The target is a lipocalin-like domain-containing protein from Cytophagales.

Target sequence: MFFVLAFMTISFTSCDEDDVVNYADDLPGTYENILAGDINVEGAINVITLSNKGDSEALTKDIIVEITDKTTETNAGVETVRYSTNNNDVDITRIEGVISITVTGGEYVQNVTNLYVGTKSVE

Starting minibinder sequence: SEAVLRFMRENLDDIVREAFRRSDDPEHRRLGDDPSVSTVDLVQRALGNINLQVNLIRVLKEKMPGQSPPERVRAAVQVAKELARQ

This is the structural model for those sequences.
């Protein structure tokens, strides 16, 4: 009991970086596809992991992506947020309250079009 | 709400096609007018293209002003899923 509690307390103190901006803080959650199965997104500071939810086989493997920037712009009166990544096959945008993750390539996606689009509604 | 889903079931095809017809890309406009392209296919294409998705959100806002953006898109995705299972 004490060792586990003390270890976790020390870890929190050692990892307390007040100046760190987490571009990925709104990305974790379940993303849905109309035809293929759902995926889950788990997050750490500026890193996400995409994985199949439950028995879904939408992705061929887990995908770890670093989020390197977060940019907001307005297109025709609609606010969009683009999340820059270290992986050219993963595109992430938020348009109003809807986040879309697009994964491309037969290395990652289990369908004939090699394209997965997942959406999450942020409230 | 059930009323929102009923409205979406009746109107999603028209809504998504209008989103395509508003595009600066002539091929998108052709797809929006092509009756052989299904509602499900159009919604999938729109969610995977930032410009079409912006148009879709604008058309949804015009048709459903009493709903929030996530409520509108969630209803569209849910109805598209229902259509895909038929």
């Amino acid at each position: 009991m004490f060792f586990v509690l003390a270890f976790m307390t020390i870890s929190f103190t050692s990892c307390d970086e007040d100046d760190v901006v987490n571009y990925a803080d709104d990305l974790p959650g379940t993303y849905e596809n109309i035809l293929a199965g759902d995926i889950n997104v788990e997050g750490a500071i500026n890193v996400i992991t995409l994985s199949n939810k439950g028995d879904s086989e939408a992705l061929t493997k887990d995908i770890i992506v670093e989020i390197t920037d977060k940019t907001t712009e307005t297109n025709a009166g609609v606010e969009t947020v683009r999340y820059s990544t270290n992986n050219n096959d993963v595109d992430i945008t938020r348009i109003e309250g809807v986040i879309s993750i697009t994964v491309t390539g037969g290395e990652y996606v289990q369908n004939v079009t090699n394209l997965y689009v997942g959406t999450k509604s942020v409230e | 709400s059930e009323a929102v889903l009923r409205f979406m079931r009746e109107n999603l095809d028209d809504i998504v096609r209008e989103a395509f017809r508003r595009s600066d890309d002539p091929e998108h406009r052709r797809l929006g007018d092509d009756p052989s392209v299904s509602t499900v296919d159009l919604v999938q294409r729109a969610l995977g293209n930032i410009n079409l998705q912006v148009n879709l959100i604008r058309v949804l806002k015009e048709k459903m002003p009493g709903q929030s953006p996530p409520e509108r898109v969630r209803a569209a995705v849910q109805v598209a899923k229902e259509l895909a299972r038929q």

All structures and binding effects described here come from computation, not from measurement.

The first variant combines R58M and P69A. R58, in binder helix 4, hydrogen-bonds to the backbone of target A76 and lies against A76 and V78, while P69, in helix 5, touches target E96. Under these replacements, predicted affinity goes up, and the variant becomes the current lead. M58 keeps only the V78 contact and A69 still touches E96, so the contacts do not explain the gain.

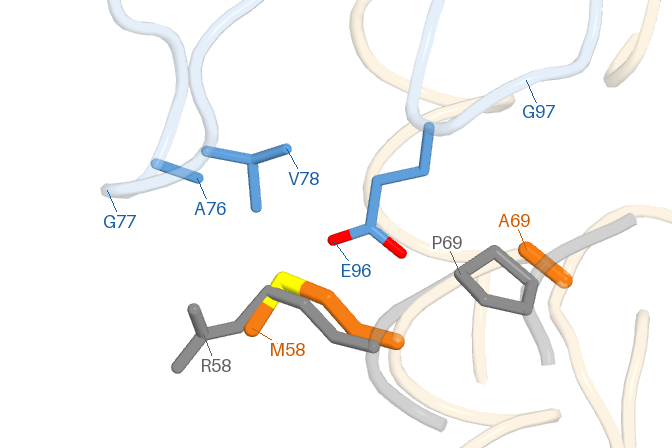
R58M and P69A near target A76, V78 and E96, with old side chains gray, new ones orange and target residues blue. Throughout, dashed lines are the polar contacts of just the one model drawn; only those that persist from model to model count as bonds in the text.

Q53L, I57V and K81I come next. In helix 4, Q53 and I57 rest on target I95, and Q53 hydrogen-bonds to target S100. In helix 5, K81 forms a salt bridge with target E32 and touches I34. Modelled engagement of the target wanes sharply, and the variant is dropped. No reliable pose emerges, and this result cannot single out any one replacement.

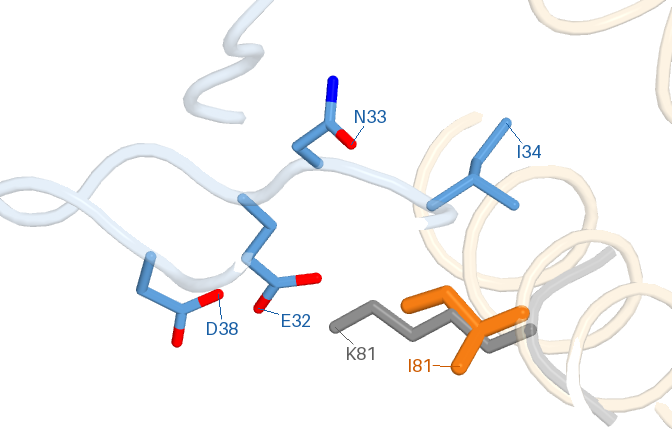
K81I, laid onto the earlier design's pose, near target E32, N33 and I34.

A80M lengthens a small helix 5 side chain that sits against target I34. As far as predicted binding goes, it is detrimental, and the lead keeps A80. M80 still touches I34, but contacts rearrange elsewhere: binder K61 gains a salt bridge to target E96, while binder K81 loses its bridge to E32. The extra bulk may disturb how the helix seats.

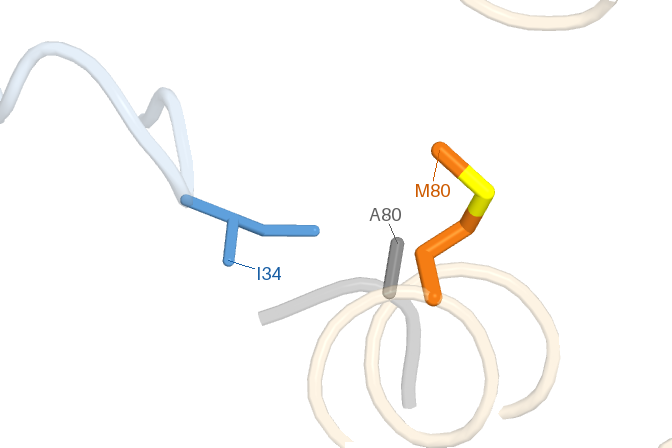
A80M beside target I34.

K81E reverses the charge of the lysine that pairs with target E32 and touches I34. If you make this replacement, computed binding goes down, so K81 stays. E81 retains the I34 contact but puts a negative charge near E32, probably turning attraction into repulsion.

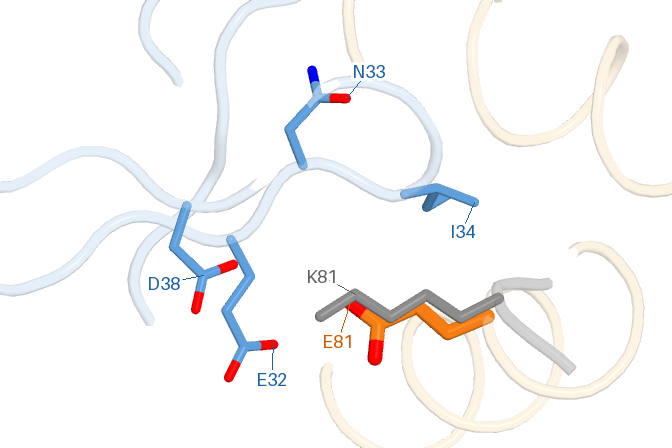
K81E near target E32, I34 and D38.

Q44F and Q53Y replace two glutamines with aromatics. Q44, in helix 3, lies against target I34 and L35, and Q53 contacts target I95 and S100. Under this pair, predicted affinity goes down steeply, and neither is kept. The binder has no dependable pose, leaving it unclear which ring is poorly tolerated.

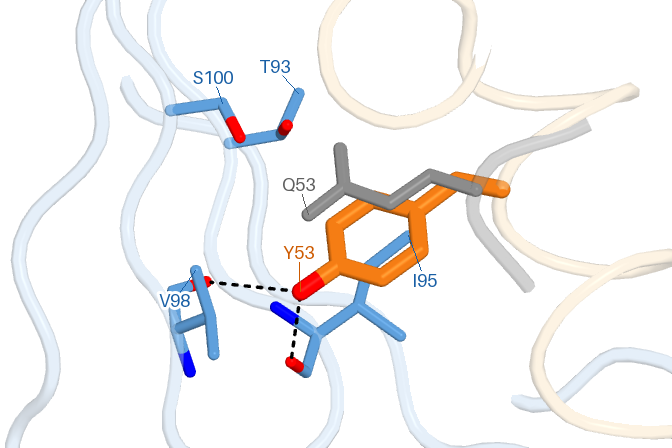
Q53Y near target T93, I95, V98 and S100.

L47Y alters a helix 3 leucine that rests on T119, in a target strand. Predicted engagement by this variant wanes greatly, and L47 stays. Y47 touches target V117 as well as T119, and binder I50 moves from target T80 to I95. The larger, polar ring may fit less well against the strands despite its added contact.

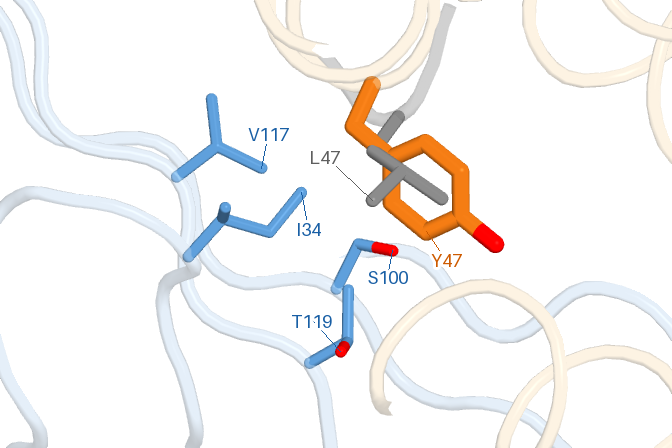
L47Y near target S100, V117 and T119.

G48D, R74Y and K81M are made together. G48, in helix 3, only grazes target T102 and V117; R74, in helix 5, touches target S121; and K81 contacts target E32 and I34. For modelled binding, the combination is detrimental, and it is set aside. The pose shifts, with Y74 hydrogen-bonding to the backbone of target I34, M81 meeting target L115, and helix 3 losing contacts with I34 and L35. D48 lies near target D91, so repulsion may contribute.

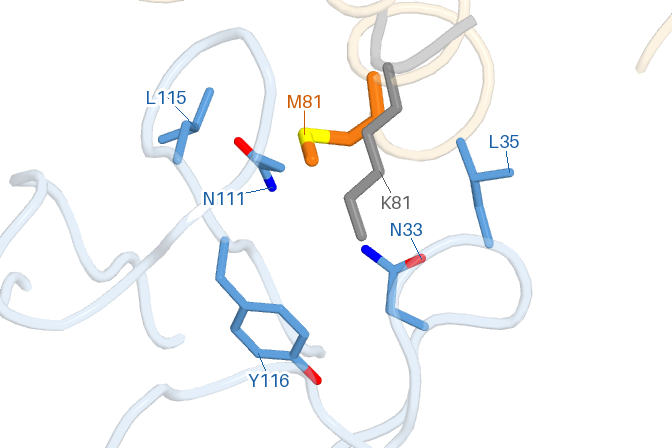
K81M, with the old binder laid onto the new pose, near target N33, L35 and L115.

G48F and K81W put large rings at the glycine beside target T102 and V117 and at the lysine paired with target E32. If you make both, predicted binding goes down a long way, and the current lead stands. F48 reaches target D91, T102, T104 and L115, while W81 meets L35, A36, L115 and Y116. The binder again shifts and gives up helix 3 contacts with I34 and L35, which the new packing apparently cannot make up for.

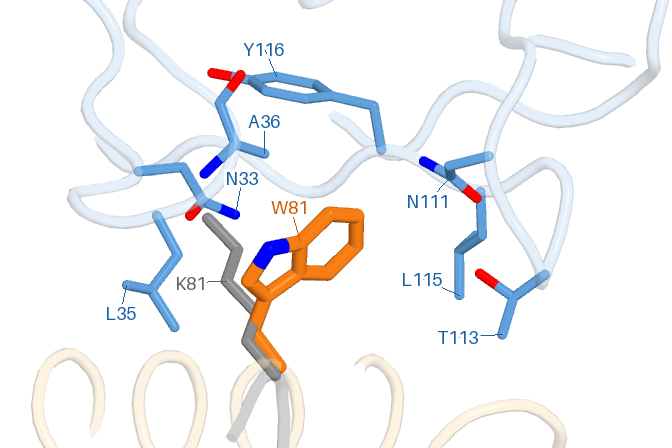
K81W, with the old binder laid onto the new pose, near target L35, A36, L115 and Y116.

L47K and R74E change the residues touching target T119 and S121, respectively. Under these replacements, computed affinity goes down sharply, and both are discarded. No trustworthy pose is found. Burying a lysine in place of leucine could be costly, as could reversing the charge at 74, but the effects are not separated.

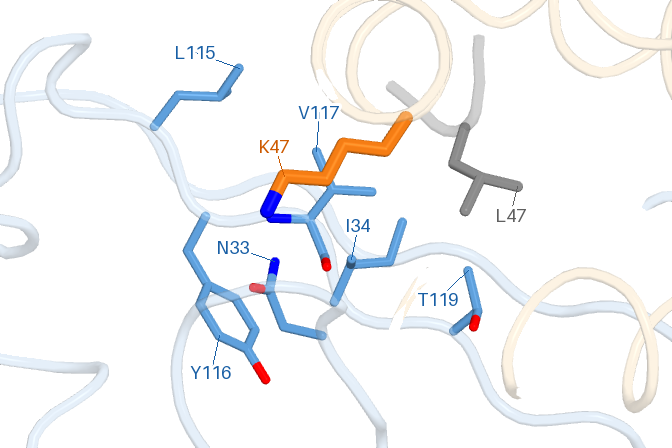
L47K, laid onto the earlier design's pose, near target I34, V117 and T119.

The next variant carries Q44Y, M58R and R72S. Q44 touches target I34 and L35, M58 touches target V78, and R72, in helix 5, has no lasting target contact. Predicted engagement intensifies, making this the current lead. Y44 keeps both contacts, extends to target L115 and V117, and hydrogen-bonds to their backbones and to N33. The restored R58 regains its bond to the target A76 backbone, binder K61 pairs with target E96, and S72 makes no steady contact. Tyrosine's mix of ring packing and hydrogen bonding is a plausible contributor, though it is not isolated here.

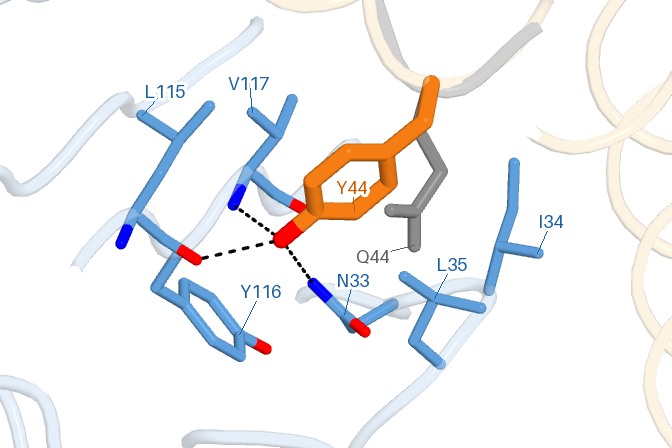
Q44Y among target N33, I34, L35, L115 and V117.

E27A removes a charge from helix 2, at a position with no persistent target contact. As far as predicted binding goes, it is about neutral, and the lead retains E27. A27 also stays clear of the target, which probably explains the lack of effect.

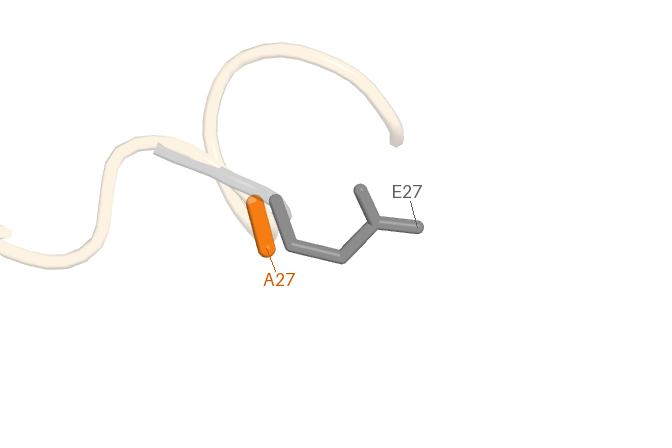
E27A, with no target residue close enough to be drawn.

Q53L, now alone, replaces the glutamine that touches target I95 and hydrogen-bonds to S100. If you make it in this binder, modelled binding goes up substantially, and the variant becomes the current lead. L53 keeps the I95 contact without the side-chain hydrogen bond. Elsewhere, the backbone of binder L47 bonds to target S100, and binder R74 bonds to the backbone of target S121. Leucine likely suits the hydrophobic I95 better than an amide does. Its earlier poor showing presumably reflects the accompanying replacements or the different background.

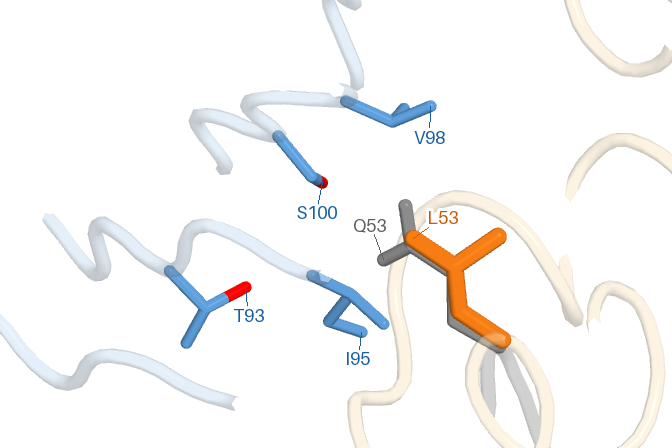
Q53L near target T93, I95, V98 and S100.

D14P, Y44Q and I57V are combined. D14, in helix 1, has no steady target contact; Y44 contacts target N33, L35, L115 and V117; and I57 rests on target I95. Under this set, predicted affinity goes down heavily, and the lead is unchanged. Q44 bonds to N33 and touches I34 but loses the backbone bonds to L115 and V117, while V57 hardly reaches I95. P14 remains off the interface, although proline could strain its helix.

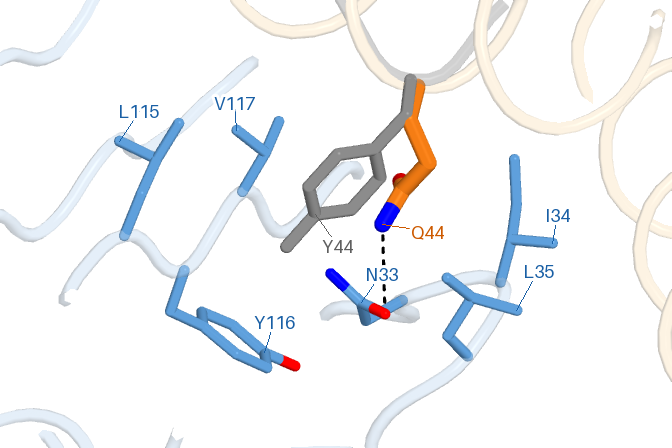
Y44Q among target N33, I34, L35, L115 and V117.

I57V by itself trims one carbon from the side chain lying on target I95. Computed engagement wanes, and I57 stays. V57 only brushes target I95 and E96, and binder P70 loses its packing against target S121 and V122. Isoleucine's extra reach seems to matter, which may partly explain both earlier variants containing I57V.

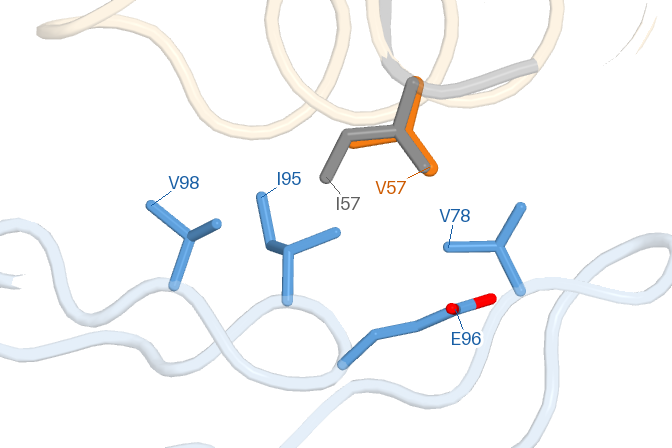
I57V near target V78, I95 and E96.

I50V, L53S and K81L come next. I50, in helix 4, lies against target R82 and T93, L53 against I95, and K81 now against I34 alone. For predicted binding, the trio is strongly detrimental and is not kept. No pose can be assigned with confidence. Shrinking two hydrophobic residues in helix 4 may weaken its packing, but K81L could also contribute.

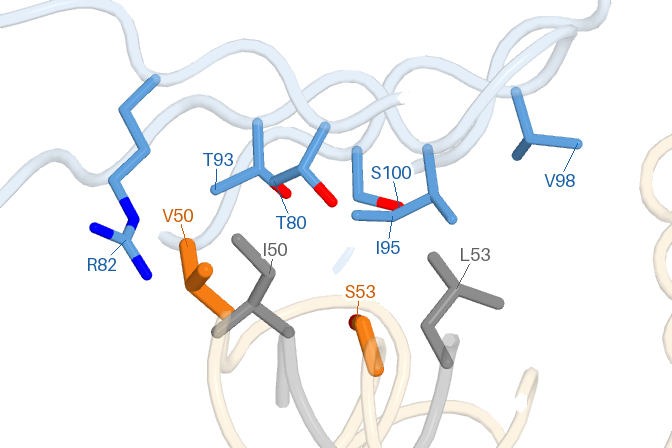
I50V and L53S near target R82, T93, I95 and S100.

I57S puts a small polar residue in place of the isoleucine on target I95. If you make this replacement, predicted binding goes down sharply, so the lead keeps I57. S57 merely grazes target E96, and binder V54 also loses I95. The drop exceeds that with valine, consistent with a need for hydrophobic bulk here.

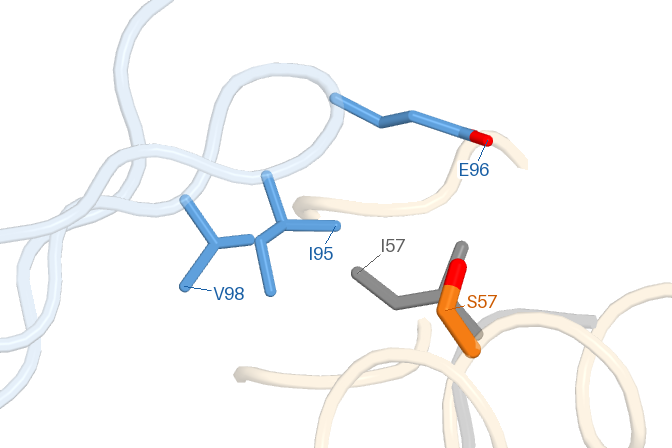
I57S near target I95, E96 and V98.

V40I, V54A and A80L span three helices. V40, in helix 3, skims target I34 and L35; V54, in helix 4, rests on target V78 and I95; and A80 touches I34. Under these replacements, modelled affinity goes down greatly, and none is kept. I40 settles against L35 and L80 still touches I34, but A54 loses V78 and scarcely meets I95. Binder Y44 also loses its bond to the target L115 backbone. Thinner packing at 54 and crowding at 80 are both plausible causes.

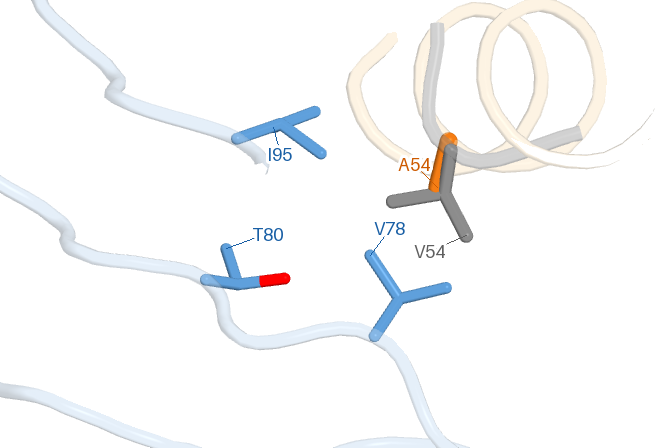
V54A near target V78, T80 and I95.

The best design overall is the lead produced by Q53L alone. It differs from the start by Q44Y, Q53L, P69A and R72S, and is predicted to bind far better, with a confidently modelled interface.

Final sequence: SEAVLRFMRENLDDIVREAFRRSDDPEHRRLGDDPSVSTVDLVYRALGNINLLVNLIRVLKEKMPGQSAPESVRAAVQVAKELARQ

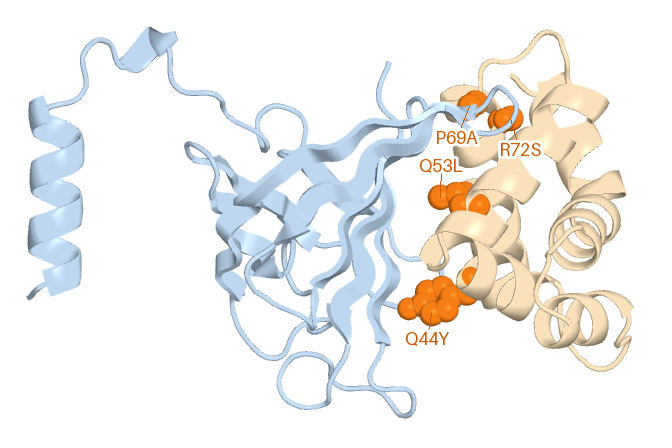
The final complex, with the target pale blue, the binder pale orange and side chains that differ from the start as orange spheres.

Against this target, the predictions favor aliphatic packing around its I95 and V78, supplied by binder L53, V54 and I57. The clearest evidence is for leucine over glutamine at 53 and for isoleucine over valine or serine at 57. Binder I50 extends this face to target R82 and T93. In helix 3, they favor leucine at 47 against target T119 and, on evidence from combined replacements, tyrosine at 44, which bonds to target N33 and the L115 and V117 backbone. A small alanine at binder 80 suits target I34.

Polar contacts complete the modelled interface, though they are not individually tested: binder R58 with the target A76 backbone, K61 with E96, and R74 with S121 and E123. Lysine at binder 81 is preferred to glutamate, even though its salt bridge to target E32 is absent from the final model. The predictions argue against shrinking the hydrophobic residues of helix 4, adding bulk at 47 or 80, and placing a negative charge near target E32. They also disfavor replacing 48 and 81 together in the ways tried, which adds contacts but displaces the binder.